# Fitting an antibody to a pentacotripeptide-repeat surface

Nonpolar side chains gain from being covered, while charged ones pay a price for leaving water unless they find a partner. A mostly helical site on the pentacotripeptide-repeat region of a PRORP domain-containing protein, from the 50 kb inversion clade, presented both kinds side by side, and an antibody Fv had to accommodate them together. All structures and outcomes here were computed, so each statement about binding is a prediction and not a measurement.

Target sequence: MPRSCFWNAIIVGYVQEEEEVVAFSLFQRMNLDGVVPDEVSLASILSACGNIKVLDVGQQLHCLSVKLGLEPNLFAGSSLIDMYSKCGDIEDAQKIYSRMPERSVVSFNALIAGYAPKNIKEAISLIHEMLILGLKPSEITFVSIIDVCKGSAKVILACRSIVL

Starting design: VH: QVQLVQSGAEVRKPGASVKVSCKASGDSFSDLRVSWVRQAPGQGLEWMGGIISLFNNANYAQAFQGRVTITANESTSTAYMELSSLRSEDTAIYYCARTQIGIEFLAYWGAGTLVTVSS VL: DIQMTQSPSTLSASIGDRVTITCRASEGIRNFLAWYQQKPGKAPKLLIYKASTLQSGAPSRFSGSGSGTDFTLTISSLQPDDFATYYCQQKNYITFTFGGGTKLEIK

Backbone model:
């Protein structure tokens, strides 16, 4: 039985309950007990970093992810993109996105959410890229755009034309 | 409010080692990264390295790689910096400093620890 | 390691003057730059972070500008309390680098 499954279940639970400080403490305890983090551990704790916008901790977790060979992993890599986007570091989110061997709706959604408030044109361009790759945009894909487009009929029409 | 309390002044001979401590009070979450910065008399600030106790992960400036060891004890909220193979050029004030959530730069500083290296 | 070049190394000015201190990075660092003030015998104090954001409690006469490689700290009207040494600092993921410092002296 991997000891990481036990720790992952508890850490995921506390992150889902928005108890980020507890999740960080449990992650520290796991490492002190000699249990090596995996893609589930990293994805959970990176989500916590993004939620409370602790970029410095997120950058340290990024270095750890690279050391463990997990940056290209779909779970850990998408979580890094999401963490950087939520922390307002879209440049690093973009760099990770560009290096991932596989791209998913989840990784696109994270990047689009990061771009939308800063560069709506780039966010819309990413939706076009999803379509070219044969990925189907989801409701989450458009929520980020719609929130930024509020109050402008011309921008709303541009967003709708992309869907069609 | 976070306060950083450093250990007292030290005198060492060349070739010896010195270990300086930095104890934090306040929110334990804000202790995620502790850095060490030195300043020789009349000179500028020099970042030596830092540690995130959550991962027991230390990183060092290239100039100090191999001579400095940074550790932390989370249960006592204390970080340590040990500098080995001391030379007279290592005479300096050694500061500990911490980042703050949302700022990502060194918002909290200790008062400094004078280390004097003389024969 | 990214190198930080501060200029001037020493600056003489009078109370009421507008003072400008510059910092140049050896490569692009976006807005990951901070400014610190240090008075003799004291620890440095954070003034500006993320290139232009004023730290809580810092006087509004201080401002920061720039991005990429070229950064500026400006004091709009110099006060007696502002005579100190100023350092810029960059952040590159997990590492920090300080500039050489600018000593601001009374003319």
């Amino acid at each position: 039985m991997p000891r990481s499954c036990f720790w992952n279940a508890i850490i995921v639970g506390y992150v889902q309950e928005e108890e980020e400080v507890v999740a960080f403490s449990l992650f520290q305890r796991m490492n002190l007990d000699g249990v090596v983090p995996d893609e589930v551990s990293l994805a959970s704790i990176l989500s916590a970093c993004g939620n409370i916008k602790v970029l410095d901790v997120g950058q340290q977790l990024h270095c750890l992810s690279v050391k463990l060979g997990l940056e290209p992993n779909l779970f850990a890599g998408s979580s890094l993109i999401d963490m950087y986007s939520k922390c307002g570091d879209i440049e690093d989110a973009q760099k990770i996105y560009s290096r991932m061997p596989e791209r998913s709706v989840v990784s696109f959604n994270a990047l689009i959410a990061g771009y939308a408030p800063k560069n709506i044109k780039e966010a819309i361009s990413l939706i076009h890229e999803m379509l070219i790759l044969g990925l189907k945009p989801s409701e989450i894909t458009f929520v980020s755009i719609i929130d930024v487009c509020k109050g402008s009929a011309k921008v709303i029409l541009a967003c709708r034309s992309i869907v069609l | 409010q976070v306060q950083l309390v450093q250990s007292g002044a030290e005198v060492r001979k060349p070739g010896a080692s010195v270990k300086v401590s930095c104890k934090a009070s306040g929110d334990s979450f804000s202790d995620l990264r502790v850095s060490w910065v030195r300043q020789a008399p009349g000179q500028g600030l020099e970042w030596m390295g830092g540690i995130i106790s959550l991962f027991n992960n230390a990183n060092y400036a290239q100039a100090f790689q191999g001579r400095v060891t940074i550790t932390a004890n989370e249960s006592t909220s204390t970080a340590y910096m040990e500098l080995s193979s001391l030379r007279s050029e290592d005479t300096a004030i050694y500061y500990c400093a911490r980042t703050q959530i949302g700022i990502e730069f060194l918002a909290y500083w200790g008062a400094g620890t004078l280390v004097t290296v003389s024969s | 390691d990214i190198q930080m070049t501060q200029s001037p190394s020493t600056l003489s000015a009078s109370i009421g003057d507008r003072v400008t201190i510059t910092c140049r990075a050896s490569e692009g660092i976006r807005n990951f730059l901070a400014w610190y003030q240090q008075k003799p015998g004291k620890a440095p104090k954070l003034l500006i972070y993320k290139a232009s954001t004023l730290q809580s409690g810092a006087p509004s006469r201080f401002s920061g500008s720039g991005s990429g490689t070229d950064f500026t700290l400006t004091i709009s009207s110099l006060q007696p309390d502002d005579f100190a040494t100023y350092y810029c600092q960059q952040k590159n993921y997990i590492t920090f680098t300080f500039g050489g410092g600018t000593k601001l002296e009374i003319k």

Residues are numbered sequentially along each chain, without an antibody numbering scheme. On the target, F24, I52, V54, L55, V57 and L61 offered nonpolar surface. Acidic D56 sat among them, Q28, Q59 and Q60 added polar groups, and D89, E91 and D92 formed an acidic cluster. Each candidate was made from the working design, the best found up to that point, and compared with it.

## Candidate 1: heavy I101F

Heavy I101 in CDR-H3 rested against target V54, and the mutation replaced it with an aromatic ring. The model rated this candidate far less likely to bind. It gave no reliable pose, so there were no contacts to explain why the ring fared badly in this background.

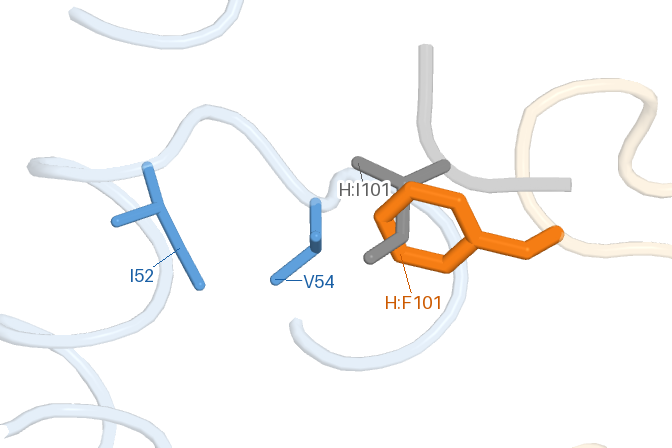
Heavy I101F near target I52 and V54, with the old side chain in gray, the new one in orange and target residues in blue. Throughout, dashed lines are the polar contacts of just the one model drawn; the description keeps to bonds found in a majority of the models.

## Candidate 2: light I94L

Light I94 in CDR-L3 lay against target Q60 and C63. Leucine is the same size but branches farther from the backbone. The modelled interaction became much weaker, and the antibody could not be placed with confidence. The cause was unclear, although even an isomer can change how a loop sits.

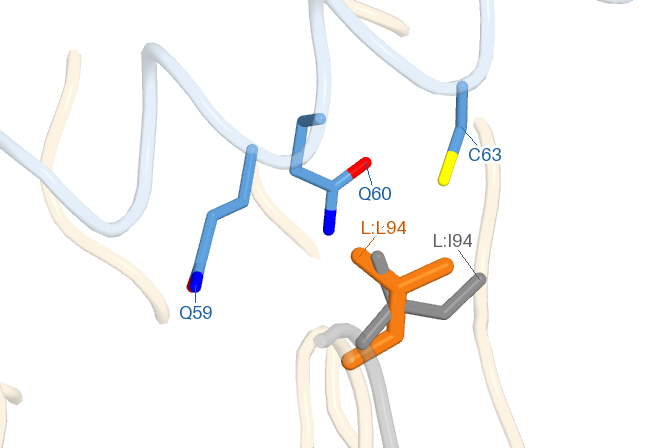
Light I94L with target Q59, Q60 and C63.

## Candidate 3: heavy E104P

Heavy E104 in CDR-H3 touched target L55 and D56. It hydrogen-bonded to the backbone of D56 but also brought its negative charge close to that acid. With proline there, predicted binding fell sharply, and no dependable pose emerged. Proline removes both charge and hydrogen bonding while restricting the backbone, and these effects could not be separated.

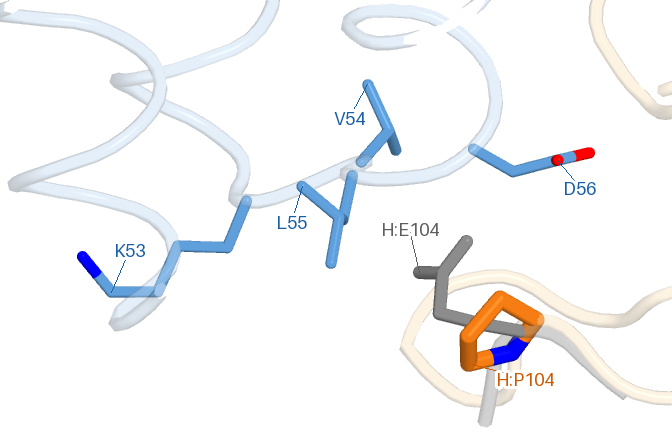
Heavy E104P laid onto the earlier design's pose, with target K53, V54, L55 and D56.

## Candidate 4: heavy R33L and T99I

Heavy R33 in CDR-H1 formed a salt bridge with target D56, and heavy T99 in CDR-H3 hydrogen-bonded to the same residue. Making both nonpolar left the candidate much less likely to bind, by the model. Its pose was uncertain, but stripping polar partners from a covered carboxylate was a plausible cause. The starting design remained the working design.

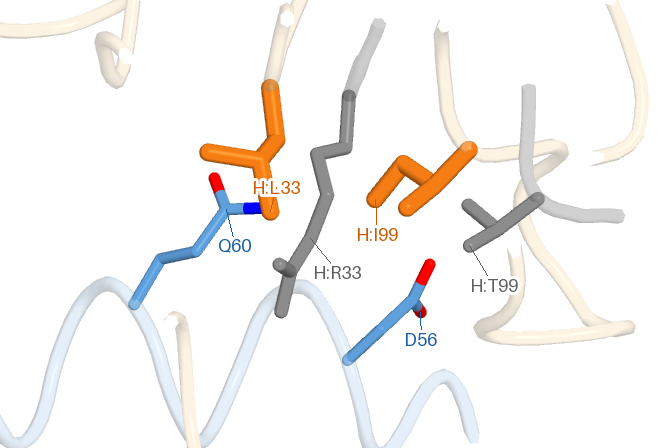
Heavy R33L and T99I with target D56 and Q60.

## Candidate 5: heavy D31V, light Y93F and F96Y

Heavy D31 in CDR-H1 and light F96 in CDR-L3 had no consistent contact with the target. Light Y93, also in CDR-L3, lay against target Q59 and D92 and hydrogen-bonded to D92. With the mutations together, the modelled interaction grew stronger.

Heavy V31 now covered target F24 and V57, light F93 met target Q59 and C63, and light Y96 grazed target D56. Nearby contacts rearranged, with heavy F29 leaving target F24. Exchanging an acid for valine beside a nonpolar patch probably helped, though no mutation was tested alone. All three were carried forward.

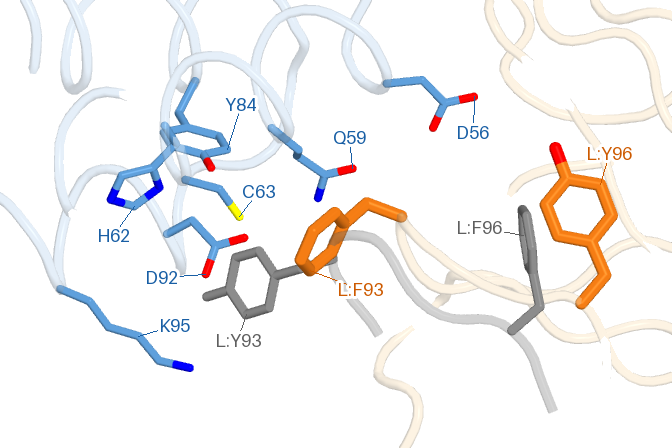
Light Y93F and F96Y, with target residues including D56, Q59, C63 and D92.

## Candidate 6: heavy E104K

Heavy E104 now touched target V54, L55 and D56, keeping both its backbone hydrogen bond and its closeness to a like charge. Reversing its charge made binding less likely in the model. Heavy K104 lay against target L55 and D56 and hydrogen-bonded to Q59, but formed no salt bridge. With heavy R33 and light K91 already near that acid, another positive charge may have been surplus.

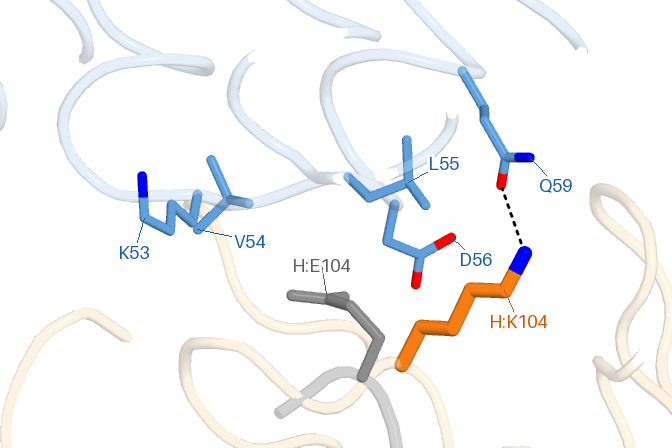
Heavy E104K with target K53, V54, L55, D56 and Q59.

## Candidate 7: light R30F and K50N

Light R30 in CDR-L1 formed salt bridges with target D89, E91 and D92, while light K50 in CDR-L2 only brushed target C87 and G88. Replacing both weakened the modelled interaction. Light F30 still touched target E91 but could not pair with its charge, and light N50 made no lasting contact. The missing salt bridges were a likely cost, though the loss of the lysine may also have mattered.

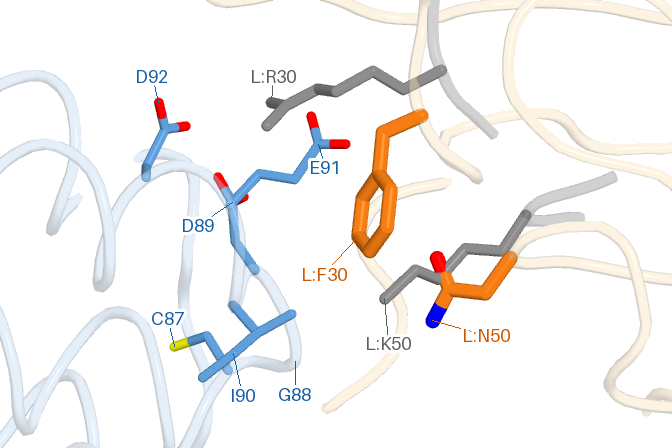
Light R30F and K50N, with target residues including C87, G88, D89, E91 and D92.

## Candidate 8: heavy E104N

This mutation put a shorter, neutral amide in place of the glutamate that touched target V54, L55 and D56. Predicted binding was about unchanged, and the working design was kept. Heavy N104 lay against target L55 and hydrogen-bonded to the backbone of target K53 and L55. The negative charge therefore seemed dispensable here, although removing it brought no clear gain.

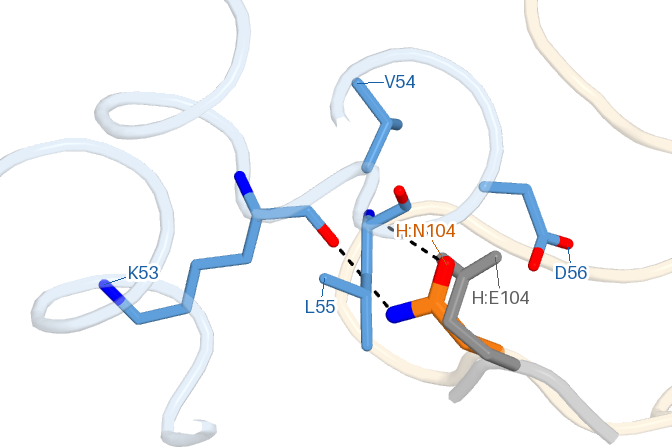
Heavy E104N with target K53, V54, L55 and D56.

## Candidate 9: heavy I52L and E104P, light F93L

Heavy I52 in CDR-H2 touched target D56 and V57, heavy E104 lay along target V54 to D56, and light F93 met target Q59 and C63. The candidate was about as likely to bind as the working design, by the model, and was not adopted.

Both leucines kept their predecessors' partners, and heavy P104 rested on target L55. The proline that had fared so poorly in the starting design was tolerated in this company, which suggested that its effect depended on the surrounding residues.

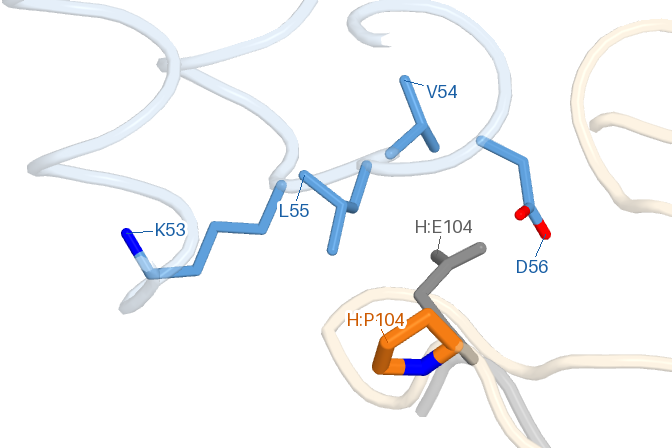
Heavy E104P with target K53, V54, L55 and D56.

## Candidate 10: heavy V31T and I101L, light R30Y

Heavy V31 covered target F24 and V57, heavy I101 now touched target I52, and light R30 paired with the target's acidic cluster. Changing all three made the modelled interaction far weaker and left the pose unresolved. Adding a hydroxyl beside nonpolar surface and giving up salt bridges could both have hurt, but the effect of each mutation was unknown.

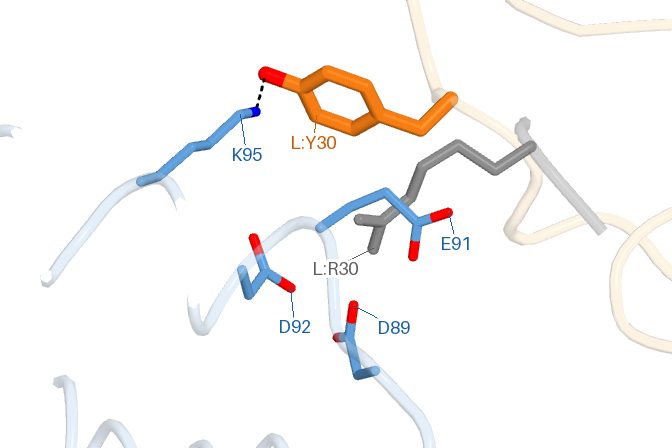
Light R30Y with target D89, E91, D92 and K95.

## Candidate 11: heavy I101F

Phenylalanine again replaced heavy I101, which in the working design touched target I52. This time the model judged binding more likely, and the mutation was kept. Heavy F101 spanned target I52 and V54, probably covering more nonpolar surface.

Only heavy D31V and light Y93F and F96Y distinguished this candidate from candidate 1. They may have altered the fit enough to admit the ring.

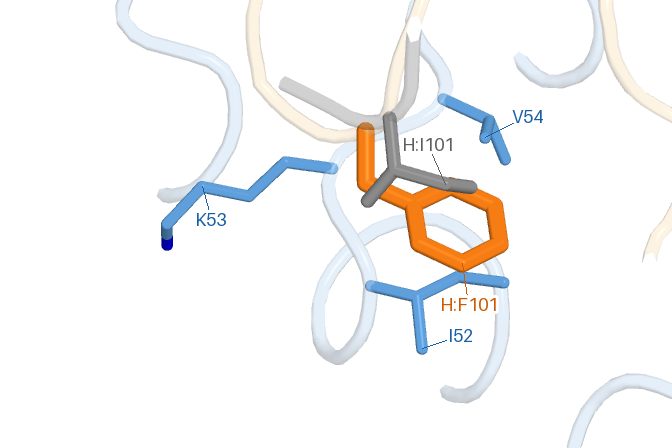
Heavy I101F with target I52, K53 and V54.

## Candidate 12: light F32I, K91S and Y96S

Light F32 in CDR-L1 lay against target L55 and D89. In CDR-L3, light K91 formed a salt bridge with target D56, which light Y96 just reached. Shrinking all three caused a large drop in predicted binding. None of the replacements held a contact, and heavy E104 lost its hydrogen bonds to the target backbone. The smaller side chains apparently fell short, sacrificing packing and charge pairing together.

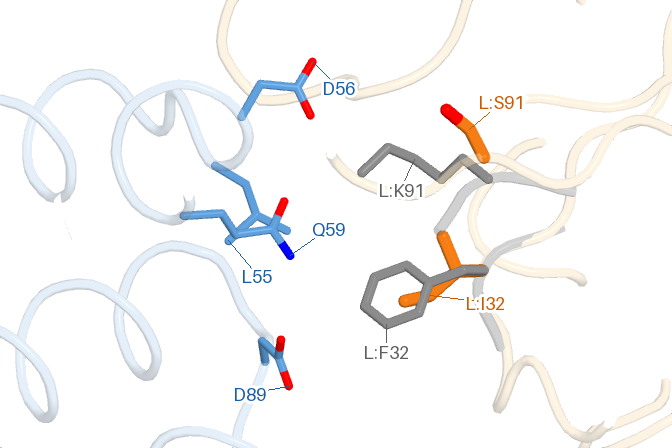
Light F32I and K91S with target L55, D56, Q59 and D89.

## Candidate 13: heavy V31T

Heavy V31 sat on target F24 and V57. Threonine has nearly the same shape, with a hydroxyl in place of one methyl. The modelled interaction got weaker, even though heavy T31 touched the same residues. Light F93 also lost a contact with target Q60. Because this mutation stood alone, it supported the inference that this patch prefers a nonpolar side chain.

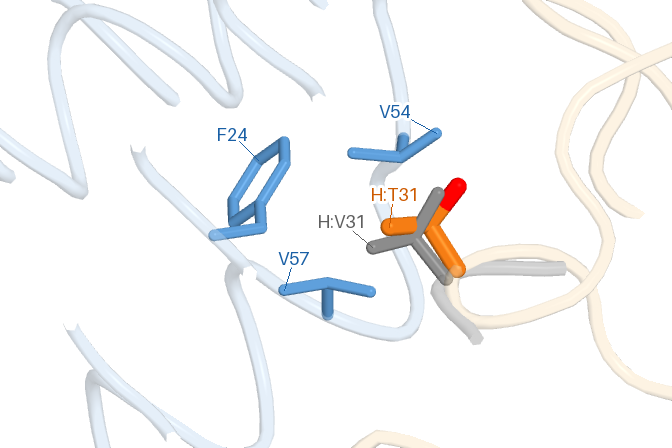
Heavy V31T with target F24, V54 and V57.

## Candidate 14: heavy E104P and light I94L

Heavy E104 touched target V54 and L55 and hydrogen-bonded to the backbone of L55 and D56, still close to the latter's charge. Light I94 by now had no stable contact. The paired mutations made the candidate more likely to bind, by the model, and it became the working design.

Heavy P104 rested on target L55, while light L94 reached target D56, Q59 and Q60. Light K91 gained contact with target L55, and heavy R33 lost its salt bridge to target D56 but stayed against it. New packing and relief of charge repulsion may have outweighed the lost polar bonds. Each mutation had been strongly unfavorable alone in the starting design, and whether the pairing or the changed background made the difference was not established.

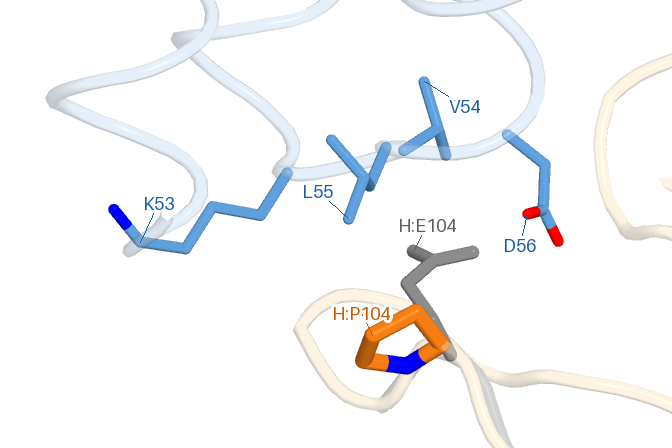
Heavy E104P with target K53, V54, L55 and D56.

## Candidate 15: heavy V31I, R33E and S53K

Heavy V31 covered target F24 and V57, heavy R33 lay against target D56, and heavy S53 in CDR-H2 skimmed target Q28. Predicted binding was much weaker after these mutations. Heavy I31 kept only target F24, heavy K53 still scarcely reached target Q28, and heavy E33 placed a negative charge beside target D56. Light L94 also lost target D56 and Q60. Repulsion was a likely contributor, though it was not isolated.

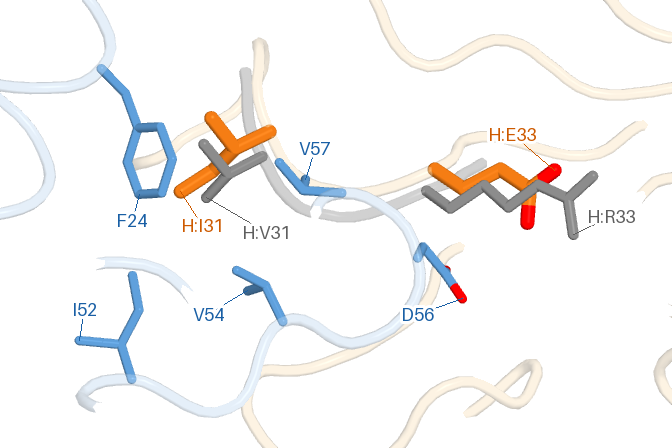
Heavy V31I and R33E, with target residues including F24, D56 and V57.

## Candidate 16: light K50I

Light K50 made only glancing contact with target C87 and G88. With isoleucine in its place, the model found binding far less likely. Light I50 made no sustained contact and the pose shifted, separating heavy V31, R33 and P104 from target V57, D56 and L55, respectively. The lysine's faint contacts did not explain so large an effect, but its charge may have helped orient the antibody near the acidic cluster.

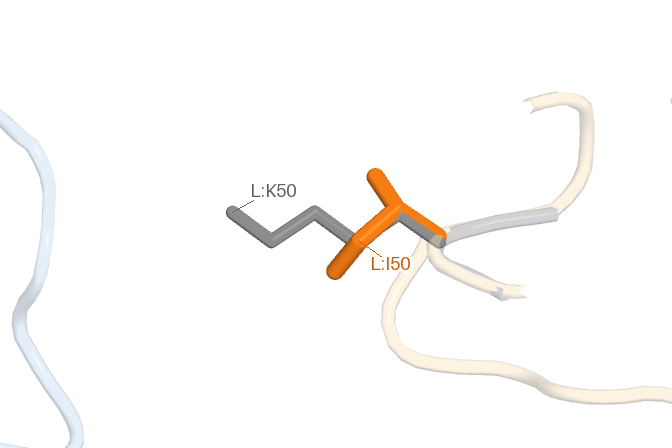
Light K50I, with the old binder laid onto the new pose and no target residue close enough to be drawn.

## The final design

Candidate 14 was the best overall, carrying heavy D31V, I101F and E104P and light Y93F, I94L and F96Y. It was predicted to be far more likely to bind than the starting design, and its interface was modelled with confidence.

Final design: VH: QVQLVQSGAEVRKPGASVKVSCKASGDSFSVLRVSWVRQAPGQGLEWMGGIISLFNNANYAQAFQGRVTITANESTSTAYMELSSLRSEDTAIYYCARTQFGIPFLAYWGAGTLVTVSS VL: DIQMTQSPSTLSASIGDRVTITCRASEGIRNFLAWYQQKPGKAPKLLIYKASTLQSGAPSRFSGSGSGTDFTLTISSLQPDDFATYYCQQKNFLTYTFGGGTKLEIK

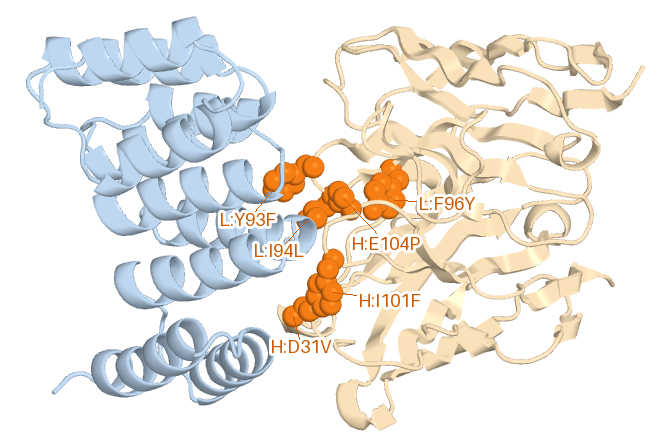
The final complex, with the target in pale blue, the binder in pale orange and side chains that differ from the start as orange spheres.

## What the predictions favor at this site

The predictions favored nonpolar cover for the target's nonpolar surface: valine at heavy 31 on target F24 and V57, and phenylalanine at heavy 101 on target I52 and V54. Heavy I52, L54 and F55 extended this cover across target F24, V57 and L61, while heavy P104 and light F32 met target L55. Light F93 and L94 lay along the target helix bearing Q59, Q60 and C63.

Positive residues were favored opposite the target's acids, with light R30 facing D89, E91 and D92, and light K91 and heavy R33 beside D56. That evidence came from combined mutations, whereas a single mutation supported keeping light K50.

The model argued against a hydroxyl at heavy 31, lysine at heavy 104, and combinations that put an acid at heavy 33 or shrank light 32, 91 and 96. Heavy F101, heavy P104 and light L94 were favored only after other changes were in place, so they should be judged together with their surroundings.